Interviewer: How does a small protein grip a mostly helical surface where exposed hydrophobic side chains and glycines lie among charged residues? That is the problem posed by this site on an antirestriction protein from Burkholderiaceae.

The target sequence is: MNEVNAVAVAVTSSVVPDRQREGFFPRHLGRYFLQGEGMMFDWARRLSVDYNGGSWTFFDLSNGGFFAAPDHHGNFHVEWNLNSFIGDLPAESFGIVVTLFALCHLAELTSDDAIIERFHLLREFALTHKDAAQIFRAID

The starting minibinder, of 63 residues, is: HARYTLEELPKKFEHQVEESDDGKRLVWVNYDRKKNTYYEYIFDLEDGLFVLVDERARPRQKP

This is the structural model for those sequences.
């Protein structure tokens, strides 16, 4: 059986150009945009000793979601005690994990519908990601 | 006090980040790259126009 029986549309990502970077968190997170930006950096620091600040690339998703990933050419060693995850993630996978932690945390604090939606939209993208197995282990 | 129609706001301000449930309060932000700071502009609807009632500086956290 090689026929597709599900109506699944693959979610794609695109890089946000430099001229549009300052609007990225405002248009996704609204009034919580500064808190959300700060949570991204804080979660990156919590999850990996390899994160030492620096620039990030911003990604819009075709379903309206987003994520950001640190500009880094190597893997991030990731550890999270609450779910016992230990693993090495490339920068894009690490960025997706960090963004999911930040969105979950921000949604928990605010109960904001747009933030809750962004969590689910990014989770949808992650389901078909080449590194899905590691990403979902990390956020479990 | 500076007063704007809804159509004028995006011509002067960069991003709307908040609208109250009744639509009578808006918050817009502009980014100052030299200071790495967002400036929030708070508007109340009065007599059909949005009146600037407050401005706040919100510095960005460094990555």
């Amino acid at each position: 059986m090689n026929e597709v029986n599900a109506v699944a549309v693959a979610v794609t990502s695109s890089v946000v150009p430099d001229r549009q970077r300052e609007g990225f968190f405002p248009r996704h997170l609204g009034r919580y945009f500064l808190q959300g930006e700060g949570m991204m950096f804080d979660w990156a620091r919590r999850l990996s000793v390899d994160y030492n600040g620096g620039s990030w690339t911003f990604f819009d998703l075709s379903n309206g979601g987003f994520f950001a990933a640190p500009d880094h050419h190597g893997n991030f060693h990731v550890e999270w005690n609450l779910n016992s995850f230990i693993g090495d993630l490339p920068a894009e996978s690490f960025g997706i994990v960090v963004t999911l932690f930040a969105l979950c945390h921000l949604a928990e604090l605010t109960s904001d519908d747009a933030i809750i939606e962004r969590f689910h939209l990014l989770r949808e993208f992650a389901l078909t990601h080449k590194d899905a197995a590691q990403i979902f282990r990390a956020i479990d | 006090h500076a007063r704007y129609t809804l159509e004028e706001l995006p011509k002067k301000f960069e991003h709307q980040v908040e609208e109250s449930d009744d639509g009578k309060r808006l918050v817009w932000v502009n980014y100052d790259r030299k200071k790495n700071t967002y400036y929030e502009y708070i508007f109340d609807l009065e007599d059909g126009l949005f009146v600037l009632v407050d401005e706040r500086a919100r510095p960005r956290q460094k990555p």

Designer: It has to cover the greasy patches while accommodating the charges, here using four strands and their loops. All the structures are computed, and every outcome reflects a prediction model's judgment of the interface, not a measurement. Each variant is compared with its parent, the best design so far.

Interviewer: What does V17L do in the binder's first strand?

Designer: It ranks far lower. V17 rests against the target's P26, G30 and F33, and its backbone hydrogen-bonds to that of R31. With leucine, the model cannot place the binder reliably. Perhaps the longer side chain fits poorly where the backbones come so close.

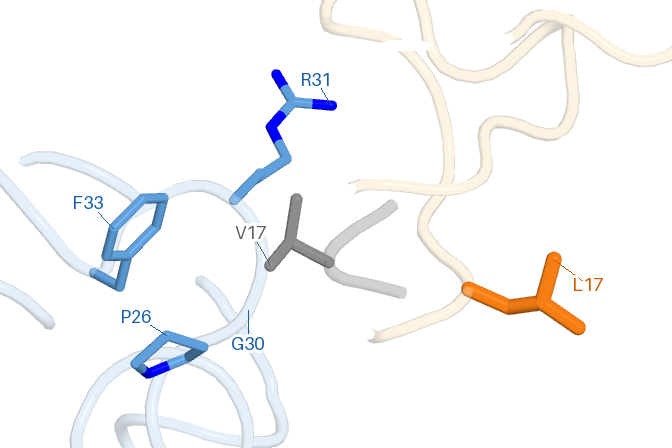
V17L laid onto the parent's pose near P26, G30, R31 and F33, with the old side chain gray, the new one orange and target residues blue. Throughout, dashed lines are the polar contacts of just the one model drawn; the description keeps to bonds found in a majority of the models.

Interviewer: And K62F, in the binder's tail?

Designer: A large predicted loss. K62 only grazes the target's F41. Phenylalanine could in principle pair with that ring, but no dependable binding mode emerges, and so faint an original contact does not explain why.

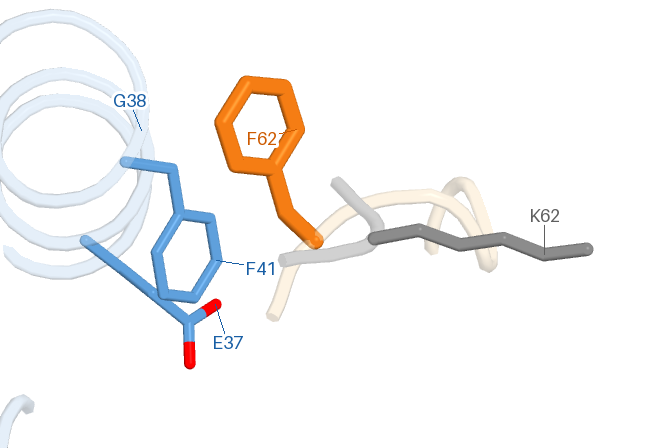
K62F on the parent's pose, beside target E37, G38 and F41.

Interviewer: How about Y38W, in the third strand?

Designer: The calculation favors it, and it becomes the parent. Tyrosine contacts target P26, F33 and L34 and hydrogen-bonds to the backbone of E22. Tryptophan gives up that bond but lies against all of those residues. Binder R60 also settles against target E37, and binder Q61 against G38, so the benefit may come partly from the tail.

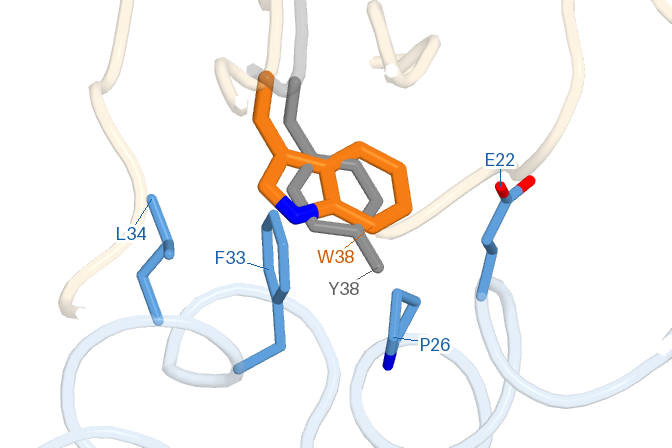
Y38W with target E22, P26, F33 and L34.

Interviewer: What happens with H15W/Q61R?

Designer: Predicted affinity increases, and both mutations carry forward. In the first strand, W15 covers target G23 and P26, as histidine does. In the tail, R61 replaces glutamine's hydrogen bond to target D42 with a salt bridge and bonds to the backbone of G38, though it leaves F41 and approaches the like-charged R45. Binder P63 gains a backbone hydrogen bond to R45. Either the broader ring or the new charge pair could be responsible.

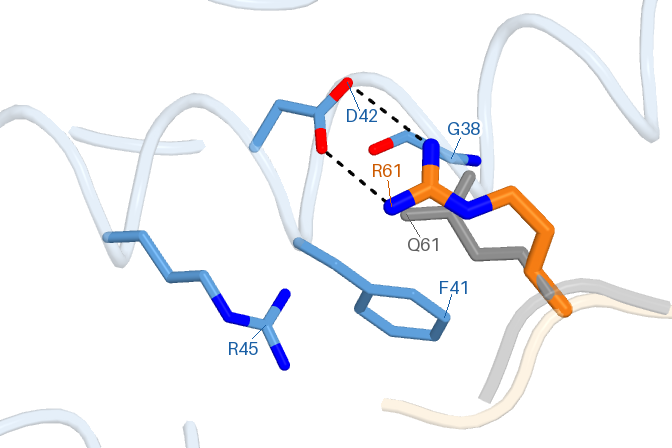
Q61R among target G38, F41, D42 and R45.

Interviewer: Where does E18P/R58T land?

Designer: Far below the parent. In the fourth strand, T58 keeps arginine's contact with target L34. In the first, P18 touches target G30 but loses glutamate's salt bridge to R31. Binder V17 also loses its backbone bond to R31, and W15 its contact with target P26. Proline plausibly distorts the strand, although its effect is not isolated.

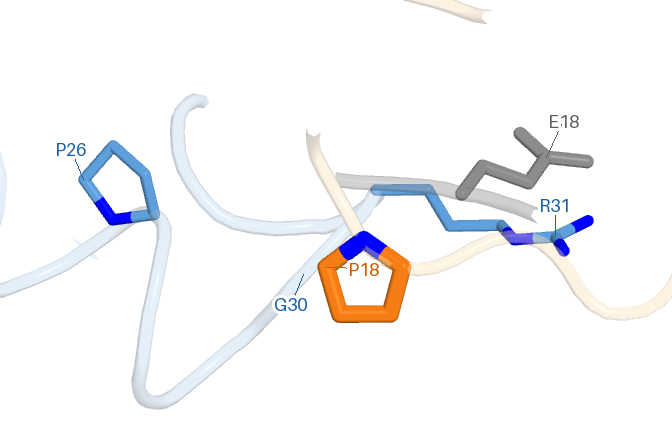
E18P beside target P26, G30 and R31.

Interviewer: What about W15I/P63W?

Designer: It is strongly disfavored, with no trustworthy model of the complex. Isoleucine may cover target G23 and P26 less well than a flat ring, or tryptophan may be too bulky where the binder's terminal proline meets target F41 and G54.

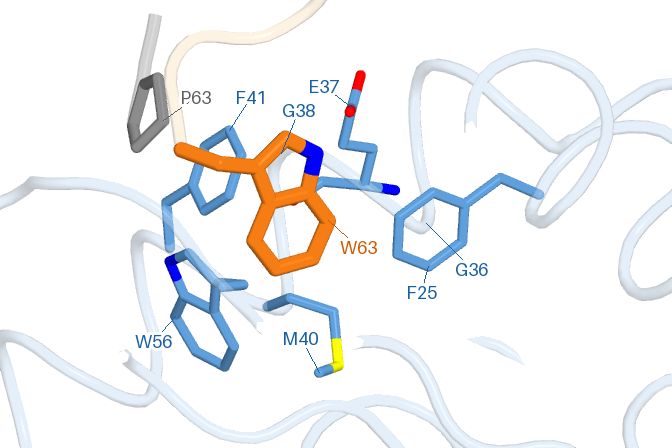
P63W overlaid on the parent's pose, with target residues including M40, F41 and W56.

Interviewer: And V17T/P63Y?

Designer: This pair ranks much lower too, and its placement is uncertain. Threonine has valine's shape but brings a hydroxyl to the nonpolar patch at target P26 and F33. Tyrosine replaces the compact proline against F41. Either change could be costly.

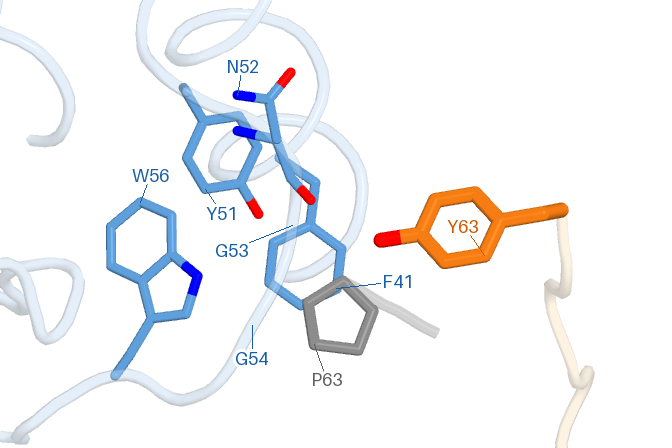
P63Y on the parent's pose, near target F41, Y51, G54 and W56.

Interviewer: How does R60W fare?

Designer: Predicted affinity drops sharply. Binder R60 lies along target E37 and forms a salt bridge with it, whereas the variant has no clear docking position. Tryptophan cannot supply that positive charge, which may be what this spot needs.

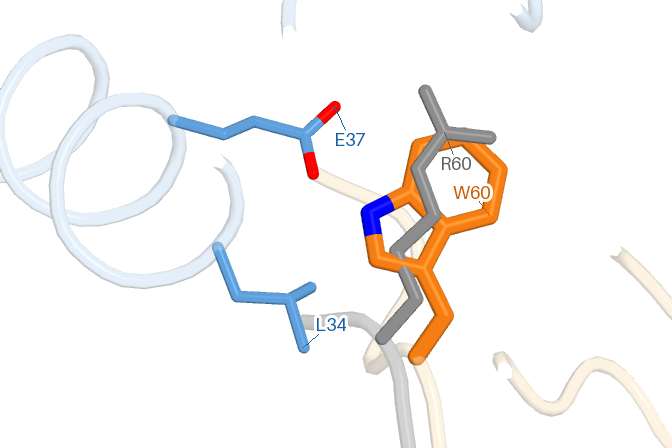
R60W superimposed on the parent's pose, by target L34 and E37.

Interviewer: What comes of E40R/P59Q, in the third and fourth strands?

Designer: A heavy predicted loss, with the binder's orientation unresolved. Binder E40 only brushes target F33, and P59 has no lasting contact, so the interface offers little explanation. The charge reversal or the loss of proline's rigidity might disturb the binder's own shape.

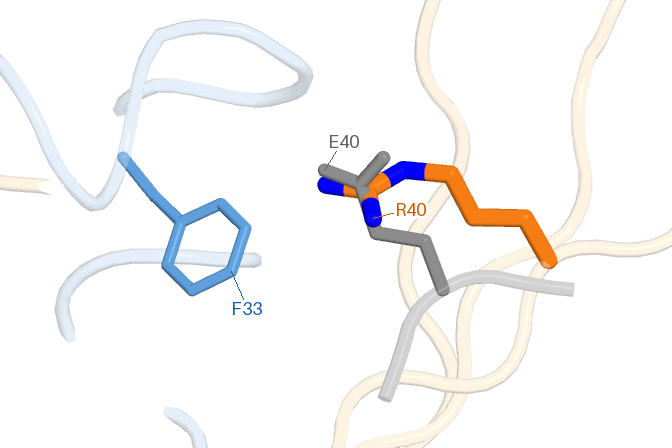
E40R on the parent's pose, next to target F33.

Interviewer: What does E18Q change?

Designer: The ranking is essentially unchanged, so the parent stays. Glutamine still leans on target R31, without the salt bridge. That suggests the charge pair is dispensable, and that its loss alone is unlikely to explain E18P/R58T.

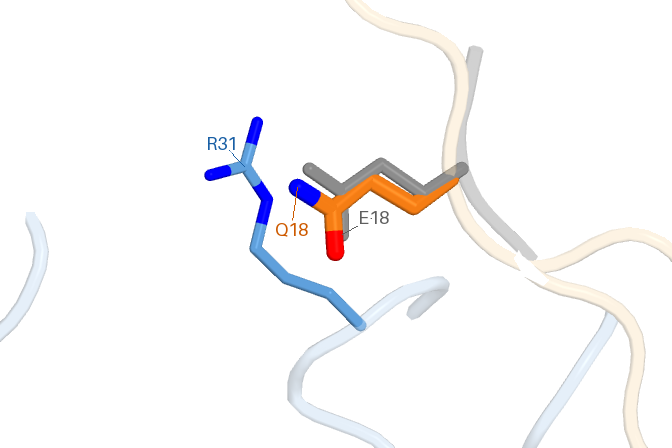
E18Q alongside target R31.

Interviewer: And A2K/W38Y, which brings tyrosine back?

Designer: The modelled interaction gets stronger, making this the new parent. Y38 regains its hydrogen bond to the backbone of target E22 and keeps tryptophan's packing against E22, P26, F33 and L34. Binder position 2 makes no persistent contact as either alanine or lysine. The bond is a tempting explanation, but tryptophan ranks higher in the earlier background, and K2 could act indirectly, so neither mutation gets sole credit.

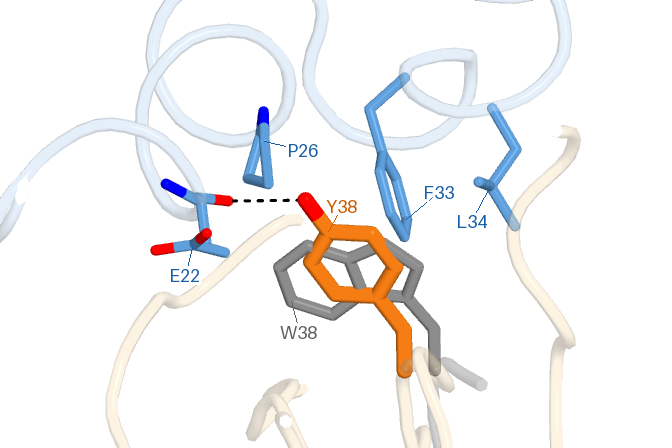
W38Y against target E22, P26, F33 and L34.

Interviewer: What is the effect of R33K, in a binder loop?

Designer: It ranks about level with the parent and is not kept. Lysine loses arginine's salt bridge to target E22 and finds no steady partner, while binder R60 picks up contact with target L34. The bridge may contribute little, or the new packing may offset its loss.

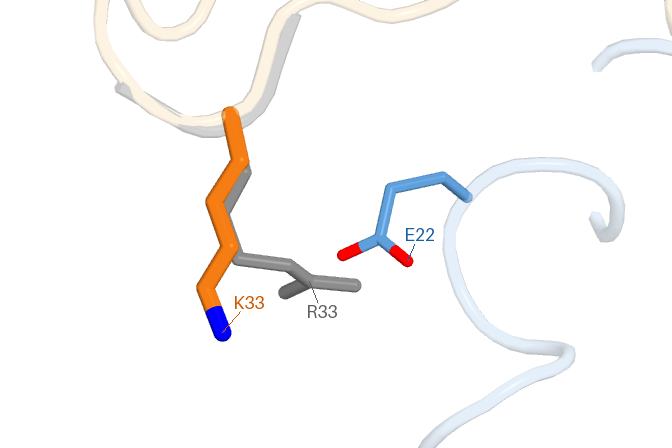
R33K with target E22.

Interviewer: How does Y38V/R58T compare?

Designer: The calculation disfavors it heavily and finds no convincing arrangement. Valine is probably too small to span target E22, P26, F33 and L34, and it lacks tyrosine's hydroxyl. However, R58T, beside L34, also appears in the poorly ranked E18P/R58T, so it may share the blame.

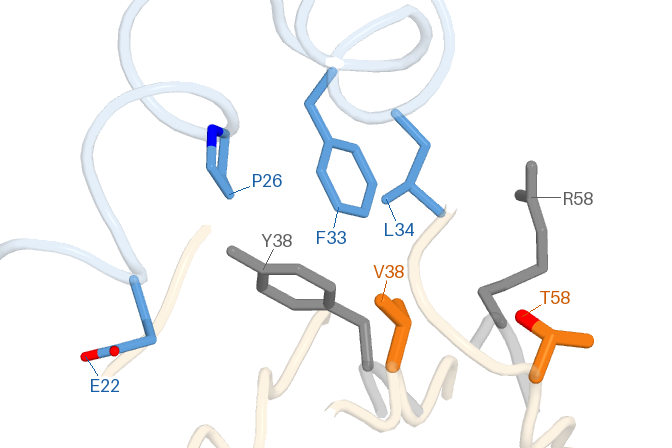
Y38V/R58T laid over the parent's pose, with target E22, P26, F33 and L34.

Interviewer: What about R60A/R61A?

Designer: The modelled interaction gets much weaker. The salt bridges to target E37 and D42 disappear, and A60 hardly reaches the surface. A61 contacts E37 and F41 and makes a backbone hydrogen bond to E37, but binder P63 loses its hold on target R45 and G54. Together, the arginines seem to position the tail.

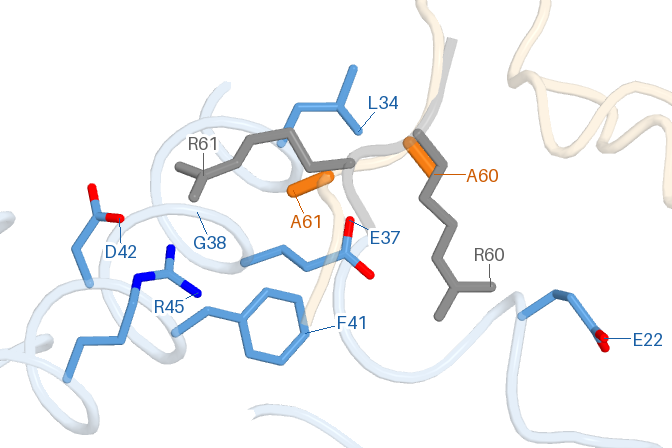
R60A/R61A with target residues including E37, F41, D42 and R45.

Interviewer: And W15L/V17T?

Designer: It falls far down the ranking, without a well-defined complex. Leucine removes the broad ring over target E22, G23 and P26, while threonine adds polarity beside F33. Both variants containing V17T fare badly, but each carries another mutation, so the cause remains open.

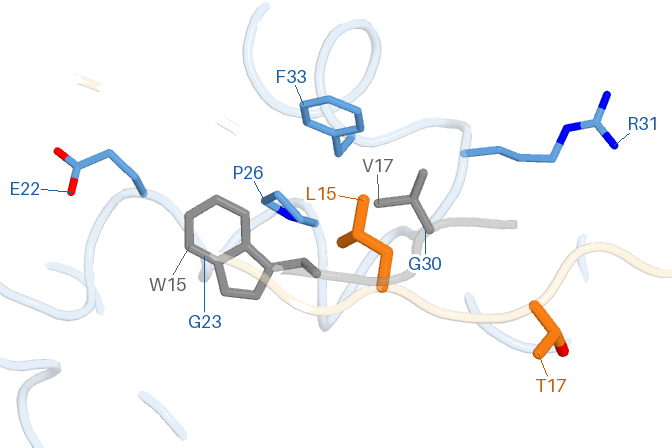
W15L/V17T on the parent's pose, near target E22, G23, P26, G30, R31 and F33.

Interviewer: What does R58Q/P63M give?

Designer: A large decrease in predicted affinity. Q58 still meets target L34, and M63 still meets F41, but proline's contact with G54 and its backbone bond to R45 are gone. A flexible methionine may seat the chain's end less well, though losing the charge at binder position 58 could matter too.

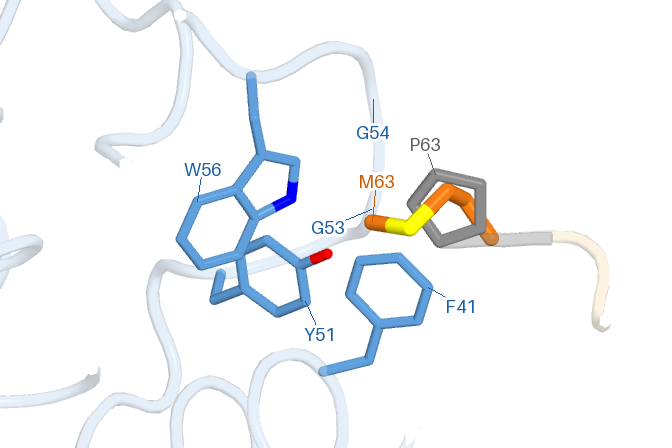
P63M near target F41, Y51, G53, G54 and W56.

Interviewer: Which design comes out best overall?

Designer: The one carrying A2K/H15W/Q61R, with position 38 back at tyrosine. It ranks far above the start, and its interface is predicted with confidence.

Its sequence is: HKRYTLEELPKKFEWQVEESDDGKRLVWVNYDRKKNTYYEYIFDLEDGLFVLVDERARPRRKP

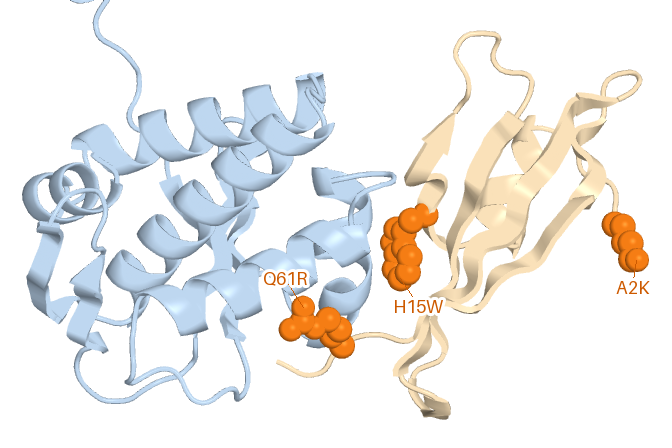
The final complex, with the target pale blue, the binder pale orange and the side chains of A2K/H15W/Q61R as orange spheres.

Interviewer: So what does this target want from a binder?

Designer: The predictions favor close nonpolar cover over target G23, P26, F33 and L34. On the binder, that means an aromatic ring at 38, either tyrosine or tryptophan, and a compact valine at 17 whose backbone bonds to target R31. Tryptophan suits position 15, though it is never assessed alone. In the tail, they favor arginines at 60 and 61 facing target E37 and D42, and proline at 63 against F41 and G54. The salt bridges from binder E18 and R33 each appear dispensable.

The single changes to avoid are leucine at 17, tryptophan at 60 and phenylalanine at 62. On the less certain evidence of paired mutations, the predictions also discourage an aliphatic residue at 15, threonine at 17, proline at 18, a small side chain at 38, replacing R58 or P63, and stripping the tail of its arginines.